Scientist: The target is an HTH cro/C1-type domain-containing protein from Pedobacter: MKVQIGMLIWKEMKSQGFSHASFVKILRDKNVFLKNFFNMETIDVNSLIQISAVLKTNFFQFYEADELITLLRGDKNTHTISSLNEMVATQDKLLLTLKKTIRQQDHLIAQLKEQHPDEEYEDLNI

The starting nanobody, numbered sequentially, is: QVQLQESGGGLVQAGGSLRLSCAASGQTFINYDMGWFRQAPGKEREFVALILAKVGNTYYADSVQGRFTISRDNAETTVYLQMNSLKPEDTAVYYCAAVDADSDSYDDDDWYWGQGTQVTVSS

The two are predicted to dock like this:
């Protein structure tokens, strides 16, 4: 499926409150000349850079979802995402273990305080 | 339509500041994108700043980014250009401009223009 870049640009410019007149005027200052761009399916890279800067929106992201580009990124991006997910899962397990350990220590401290009620106990600031 | 009258121009030393005002009358001001353009002798009119009717987003030419601030007061139907850290290359006639925020035209004929106010920055 082709990226409908003209419609995506139009939608974002209208969401920011641009008229066509004010939008193309700003783009002309950047040496980008657009007319009737709503149905546009292709755009030169330099124009897209300037449009992205004006609208503060990375329009190149829509091309990254293209099937040909996704195939080129395939195993590298999938491996990186899988590695990050494993790290998150490991950290979550570590957090659970630490929480259990803290609860066990709190329980032991409470038992010791109950067995030795006359002693003063130091509070830990953590 | 919309009539625009600039004021606040004058002579200022380099590094100084100046505030331009543009009073609008006629049509409903709140529906218009408002901007400032300038024209130095022997040069084409160039974009300086724009403030949108909707949301109030602002845009600036690279040459003035960080030094100039556009603002609008819808109650007073006035747009302002605060110009700081002025340079001799800022010397120009400054024009207030307005266009309907719902315009789908790509033609300059849809813009309303003021008569301009002279700004001169001495070195």
């Amino acid at each position: 499926m082709k990226v409908q870049i003209g419609m995506l640009i139009w939608k974002e410019m209208k969401s920011q409150g641009f008229s066509h007149a004010s939008f193309v005027k700003i783009l002309r200052d950047k040496n980008v000349f657009l007319k009737n761009f709503f149905n546009m399916e292709t755009i030169d890279v330099n124009s897209l850079i300037q449009i992205s800067a004006v609208l503060k929106t990375n329009f190149f992201q829509f091309y990254e979802a293209d099937e040909l580009i996704t195939l080129l990124r395939g195993d590298k991006n999938t491996h990186t995402i899988s590695s990050l997910n494993e790290m998150v899962a490991t950290q979550d397990k570590l957090l659970l273990t630490l929480k259990k350990t803290i609860r066990q220590q709190d329980h032991l401290i409470a038992q010791l305080k109950e067995q030795h009620p006359d002693e003063e106990y130091e509070d830990l600031n953590i | 339509q919309v009539q625009l009258q600039e004021s606040g121009g004058g002579l200022v030393q380099a590094g100084g500041s100046l505030r331009l005002s543009c009073a609008a009358s006629g049509q409903t001001f709140i529906n218009y994108d408002m901007g400032w353009f300038r024209q130095a002798p022997g040069k084409e009119r160039e974009f300086v700043a724009l403030i949108l009717a909707k949301v109030g987003n602002t845009y600036y030419a690279d040459s003035v980014q960080g030094r100039f601030t556009i603002s609008r007061d819808n109650a007073e139907t006035t747009v302002y250009l605060q110009m700081n850290s002025l340079k001799p290359e800022d010397t120009a006639v400054y024009y207030c401009a307005a266009v309907d925020a719902d315009s789908d035209s790509y033609d300059d004929d849809d813009w309303y223009w003021g008569q301009g106010t002279q700004v001169t920055v001495s070195s």

Colleague: All structures and effects here are computed, not measured, and come from comparing predicted interfaces.

Scientist: The first round makes L50V in CDR2 and S103N, S105T and Y106D in CDR3. On the target, L50 rests against S22 and I26, S103 and S105 form backbone hydrogen bonds with H20 and A21 respectively, and Y106 touches H20, V24, K35 and N36. Is the predicted effect on affinity positive, negative or null?

Colleague: Positive, making this the current lead. V50 keeps the target's I26, N103 adds contact with A21, and T105 bonds to H20. D106 forms a salt bridge with the target's R28, as D104 now does with K14. Charge pairing may help, though no change is tested alone.

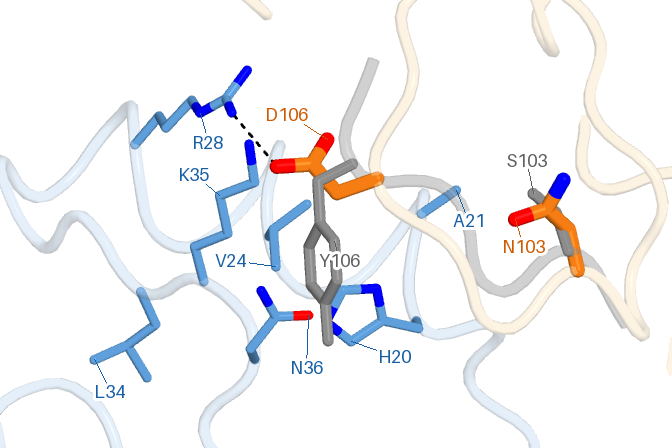
Y106D and S103N near the target's H20, A21, V24 and R28, with old side chains gray, new ones orange and target residues blue. Each close-up shows one of several predicted models, with close polar atoms joined by dashes; the description keeps to bonds found in a majority of the models.

Scientist: Next come D33E in CDR1, L52I in CDR2, N103D and D108E. On the target, D33 hydrogen-bonds to S19 and S22, L52 touches F18, N103 holds H20 and A21, and D108 pairs with K25. What affinity change is expected?

Colleague: A large decrease. E33, I52 and E108 all gain contacts, but D103 loses the backbone bond to the target's H20. That bond may matter more than the additions.

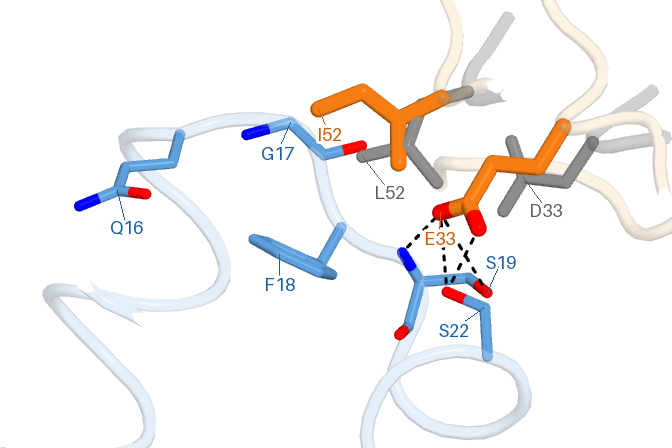
D33E and L52I beside the target's G17, F18, S19 and S22.

Scientist: Do D33Q and Y59M push predicted affinity up or down? D33 bonds to the target's S19 and S22, while Y59 in CDR2 lies against its F18 and I26.

Colleague: Sharply down, with no reliable binding arrangement. Losing a short hydrogen-bond acceptor or a flat ring over hydrophobic residues could each be responsible.

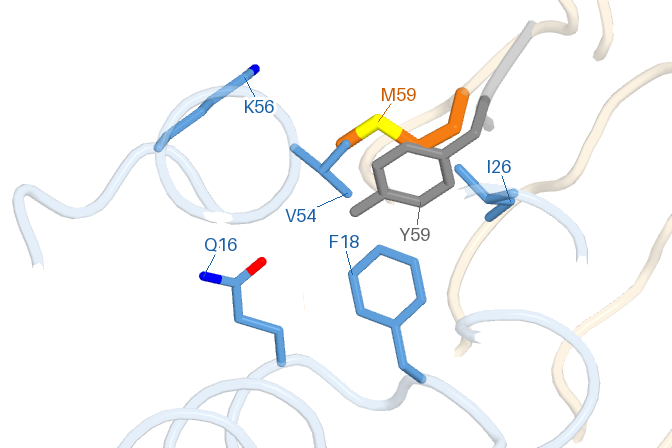
Y59M near the target's F18, I26 and V54.

Scientist: Take D33H with W111L in CDR3. D33 has its serine partners, and W111 covers the target's A21, S22 and K25. Is the modelled effect positive, negative or null?

Colleague: Strongly negative, and the binder's placement becomes uncertain. Leucine probably covers less of that helix than tryptophan, and histidine may fit poorly between the serines.

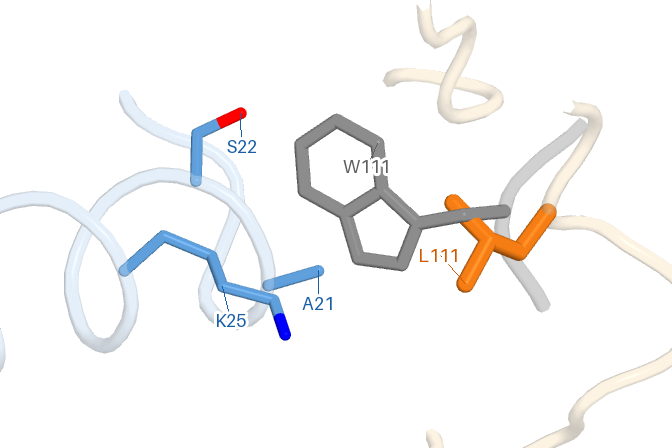
W111L laid onto the earlier design's pose, by the target's A21, S22 and K25.

Scientist: What is the expected affinity change for V50L, D104I and T105L? On the target, V50 touches I26, D104 meets W10 and pairs with K14, and T105 bonds to H20.

Colleague: A large decrease. L50 regains the target's S22, and I104 bonds through its backbone to H20, but L105 only grazes the surface. The binder's D62 also loses a hydrogen bond to the target's D29. Greasy side chains may suit this polar stretch of CDR3 poorly.

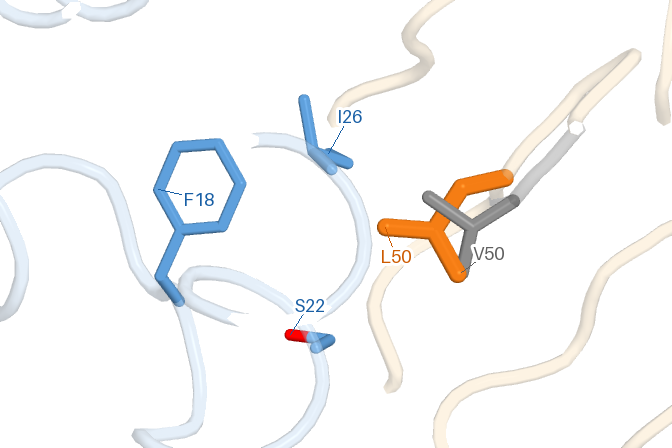
V50L among the target's F18, S22 and I26.

Scientist: I'd welcome your view on whether Y59F and D100S move predicted affinity up or down. Y59 lies on the target's F18 and I26, and D100 in CDR3 just brushes its S19.

Colleague: Up, and both carry forward. The contacts stay the same, so they don't explain the gain. Shedding a hydroxyl beside a hydrophobic patch, or an unpaired charge, might help.

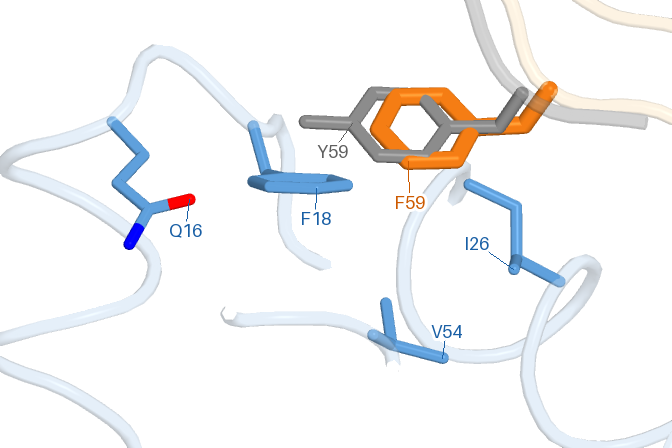
Y59F beside the target's Q16, F18, I26 and V54.

Scientist: Now D33N and A101S. D33 bonds to the target's S19 and S22, while A101 in CDR3 skims its K14, F18 and S19. Is the predicted effect positive, negative or null?

Colleague: Strongly negative. N33 keeps the bond to S22 but loses S19, and S101 remains marginal. The binder's K54, V99 and T105 also lose contacts. An amide may be unable to replace a carboxylate that accepts bonds from both serines.

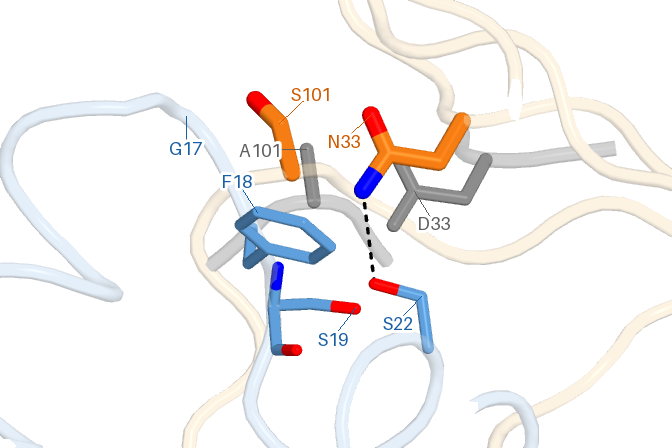
D33N and A101S near the target's G17, F18, S19 and S22.

Scientist: What affinity change is expected from V55T in CDR2, D104S and D106G? On the target, V55 grazes Q16 and G17, D104 meets W10 and K14, and D106 rests on H20 and V24.

Colleague: An increase, so this becomes the current lead. T55 and G106 make only faint contact, while S104 gives up the K14 salt bridge and bonds through its backbone to the target's H20. The binder's D107 now pairs with the target's K35, and D108 adds R28. Smaller residues may let the loop settle with its remaining acids better placed.

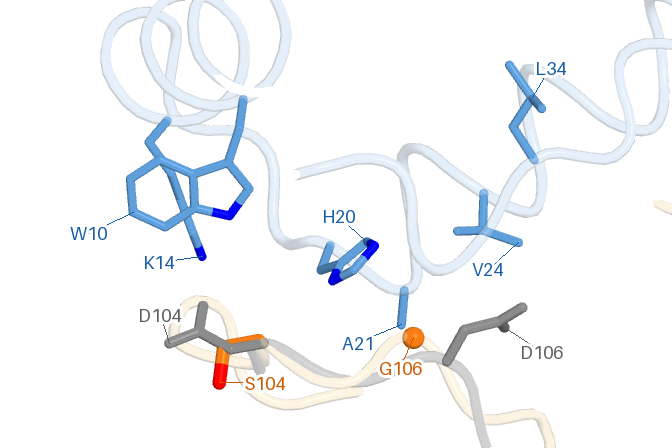
D106G and D104S near the target's W10, K14, H20 and V24.

Scientist: Do F59L, N103L, T105I and D108W send predicted affinity up or down? On the target, F59 covers F18 and I26, N103 bonds to K14, H20 and A21, T105 skims H20, K35 and N36, and D108 pairs with K25 and R28.

Colleague: Far down, with no dependable docking. Hydrophobic replacements cannot supply N103's side-chain hydrogen bonding or D108's charge, which plausibly contributes.

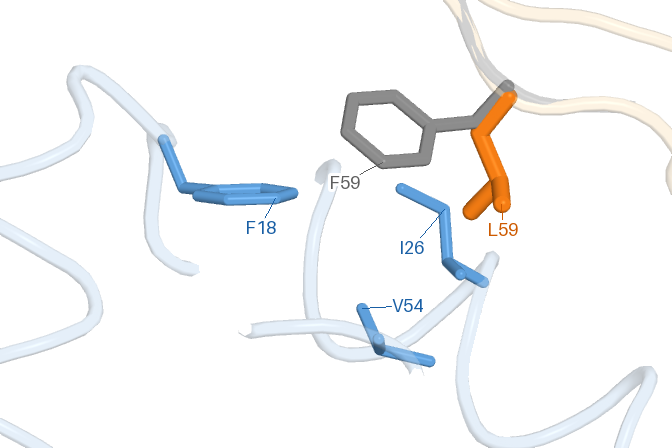
F59L laid onto the earlier design's pose, near the target's F18, I26 and V54.

Scientist: Consider L52G and D107Y. L52 leans on the target's F18, and D107 pairs with its K35. Is the computed effect positive, negative or null?

Colleague: Strongly negative, and no convincing complex emerges. Glycine removes a hydrophobic side chain and tyrosine removes a charge, so either could be costly.

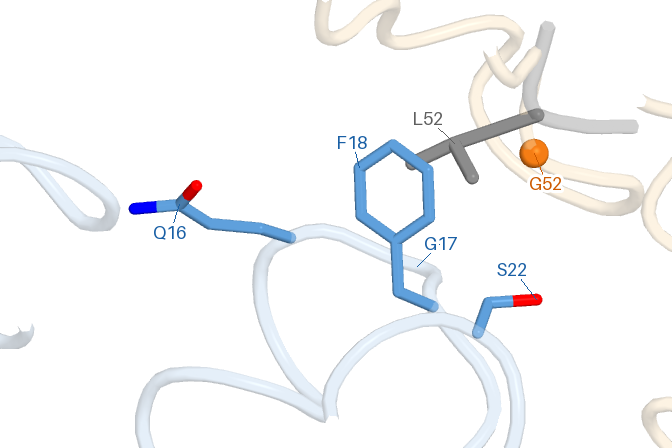
L52G beside the target's G17, F18 and S22.

Scientist: What do you expect for affinity with D33T, S104Y and D108N? On the target, D33 holds S19 and S22, S104 bonds to H20, and D108 pairs with K25 and R28.

Colleague: A large decrease, with the placement unresolved. Both aspartates lose their charge, and tyrosine may crowd the loop. Their shares can't be separated.

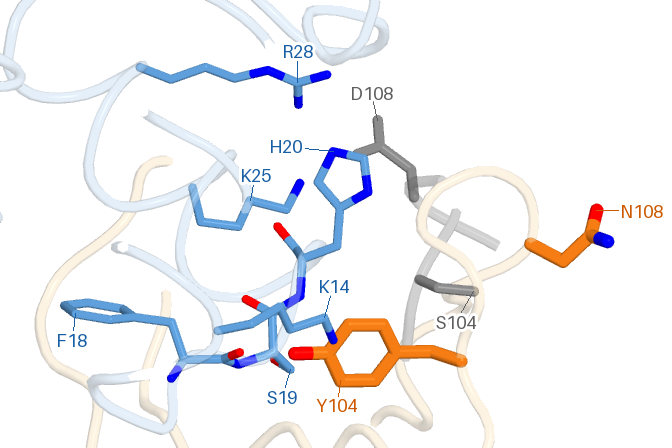
S104Y and D108N laid onto the earlier design's pose, near the target's H20, K25 and R28.

Scientist: Would A101M, N103K, T105S and G106H raise or lower predicted affinity? N103 bonds to the target's K14, H20 and A21, while the other three touch it only lightly.

Colleague: Lower it greatly, leaving no trustworthy arrangement. Lysine brings positive charge toward the target's K14, and the added bulk at 101 and 106 may disturb the loop.

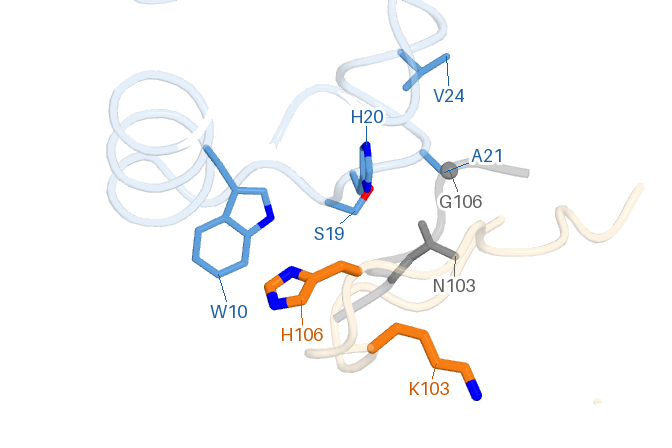
G106H and N103K laid onto the earlier design's pose, near the target's S19, H20, A21 and V24.

Scientist: Next are F59Y, N103T and S104T. On the target, F59 touches F18 and I26, N103 holds K14, H20 and A21, and S104 bonds to H20. Is the predicted effect positive, negative or null?

Colleague: Negative. Y59 keeps the same partners, but T103 and T104 lose their hydrogen bonds, although T105 gains one to the target's A21. Branching close to the backbone may hinder the loop's fit.

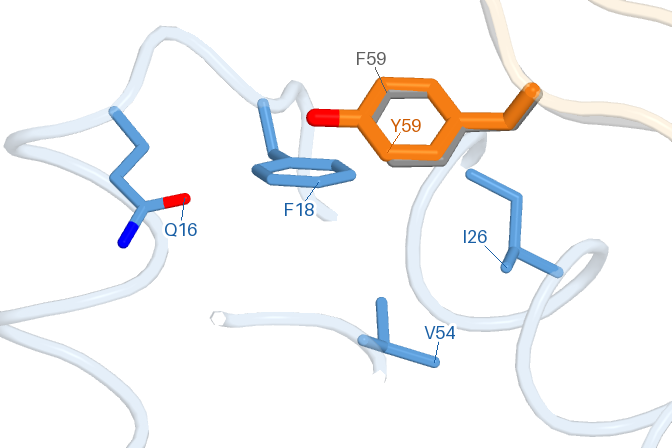
F59Y by the target's Q16, F18, I26 and V54.

Scientist: What is the expected affinity change for K54M in CDR2, T105N and D107L? On the target, K54 touches G17, T105 brushes H20, K35 and N36, and D107 pairs with K35.

Colleague: A large decrease. M54 keeps the target's G17 and N105 stays peripheral, but L107 finds no lasting partner. The lost salt bridge is the likeliest cause.

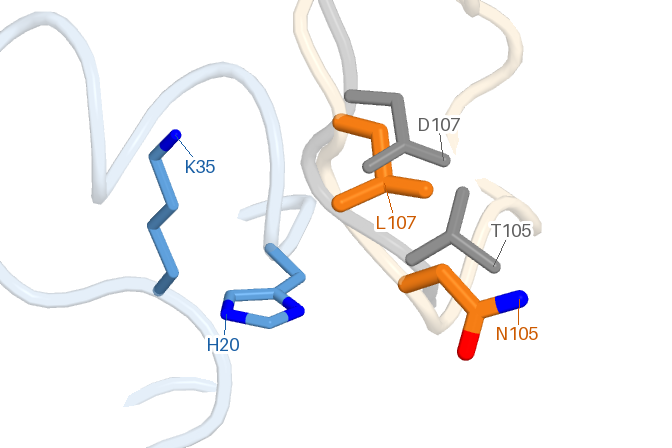
D107L and T105N near the target's H20 and K35.

Scientist: Do N103S, G106M and W111L push modelled affinity up or down? On the target, N103 bonds to K14, H20 and A21, G106 skims the surface around V24, and W111 covers A21, S22 and K25.

Colleague: Steeply down, without a settled binding position. The starting design docks with serine at 103, so I suspect the lost tryptophan or the filled glycine site more.

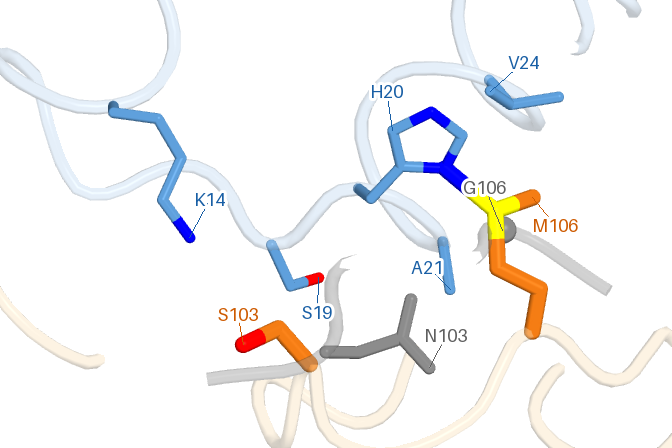
G106M and N103S near the target's K14, H20, A21 and V24.

Scientist: And L52V with S100G? L52 contacts the target's F18, and S100 grazes its S19. Is the predicted effect positive, negative or null?

Colleague: Strongly negative, and the complex is again uncertain. Valine may be too short to reach F18, while glycine could loosen CDR3.

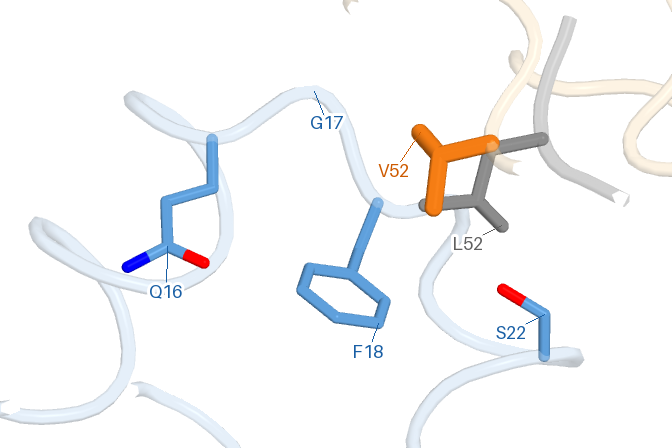
L52V near the target's G17, F18 and S22.

Scientist: Which design is best overall?

Colleague: The one from round eight, carrying L50V, V55T, Y59F, D100S, S103N, D104S, S105T and Y106G. It has a confident interface and is predicted to bind far better than the start: QVQLQESGGGLVQAGGSLRLSCAASGQTFINYDMGWFRQAPGKEREFVAVILAKTGNTFYADSVQGRFTISRDNAETTVYLQMNSLKPEDTAVYYCAAVSADNSTGDDDDWYWGQGTQVTVSS

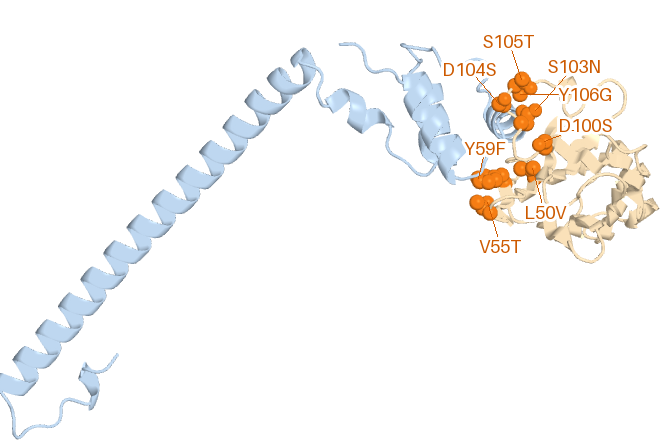
The final complex, with the target pale blue, the binder pale orange and side chains differing from the start as orange spheres.

Scientist: What does this target want from a binder?

Colleague: The predictions favor hydrophobic cover for the target's F18 and I26, supplied by the binder's V50, L52, F59 and framework F47. They also favor keeping W111 against the target's A21, S22 and K25, with framework F37 meeting that same lysine.

The polar contacts center on D33, which bonds to the target's S19 and S22, and N103, which bonds around its H20. Small residues at the binder's 104 and 106 seem to suit that loop. Acids meet the target's positive charges: D62 with K30, D107 with K35, and D108 with K25 and R28.

The predictions argue against replacing D33, shrinking L52 or W111, neutralizing D107 or D108, and putting bulky or greasy residues at 103 to 106. Every round combines changes, so these preferences remain inferences.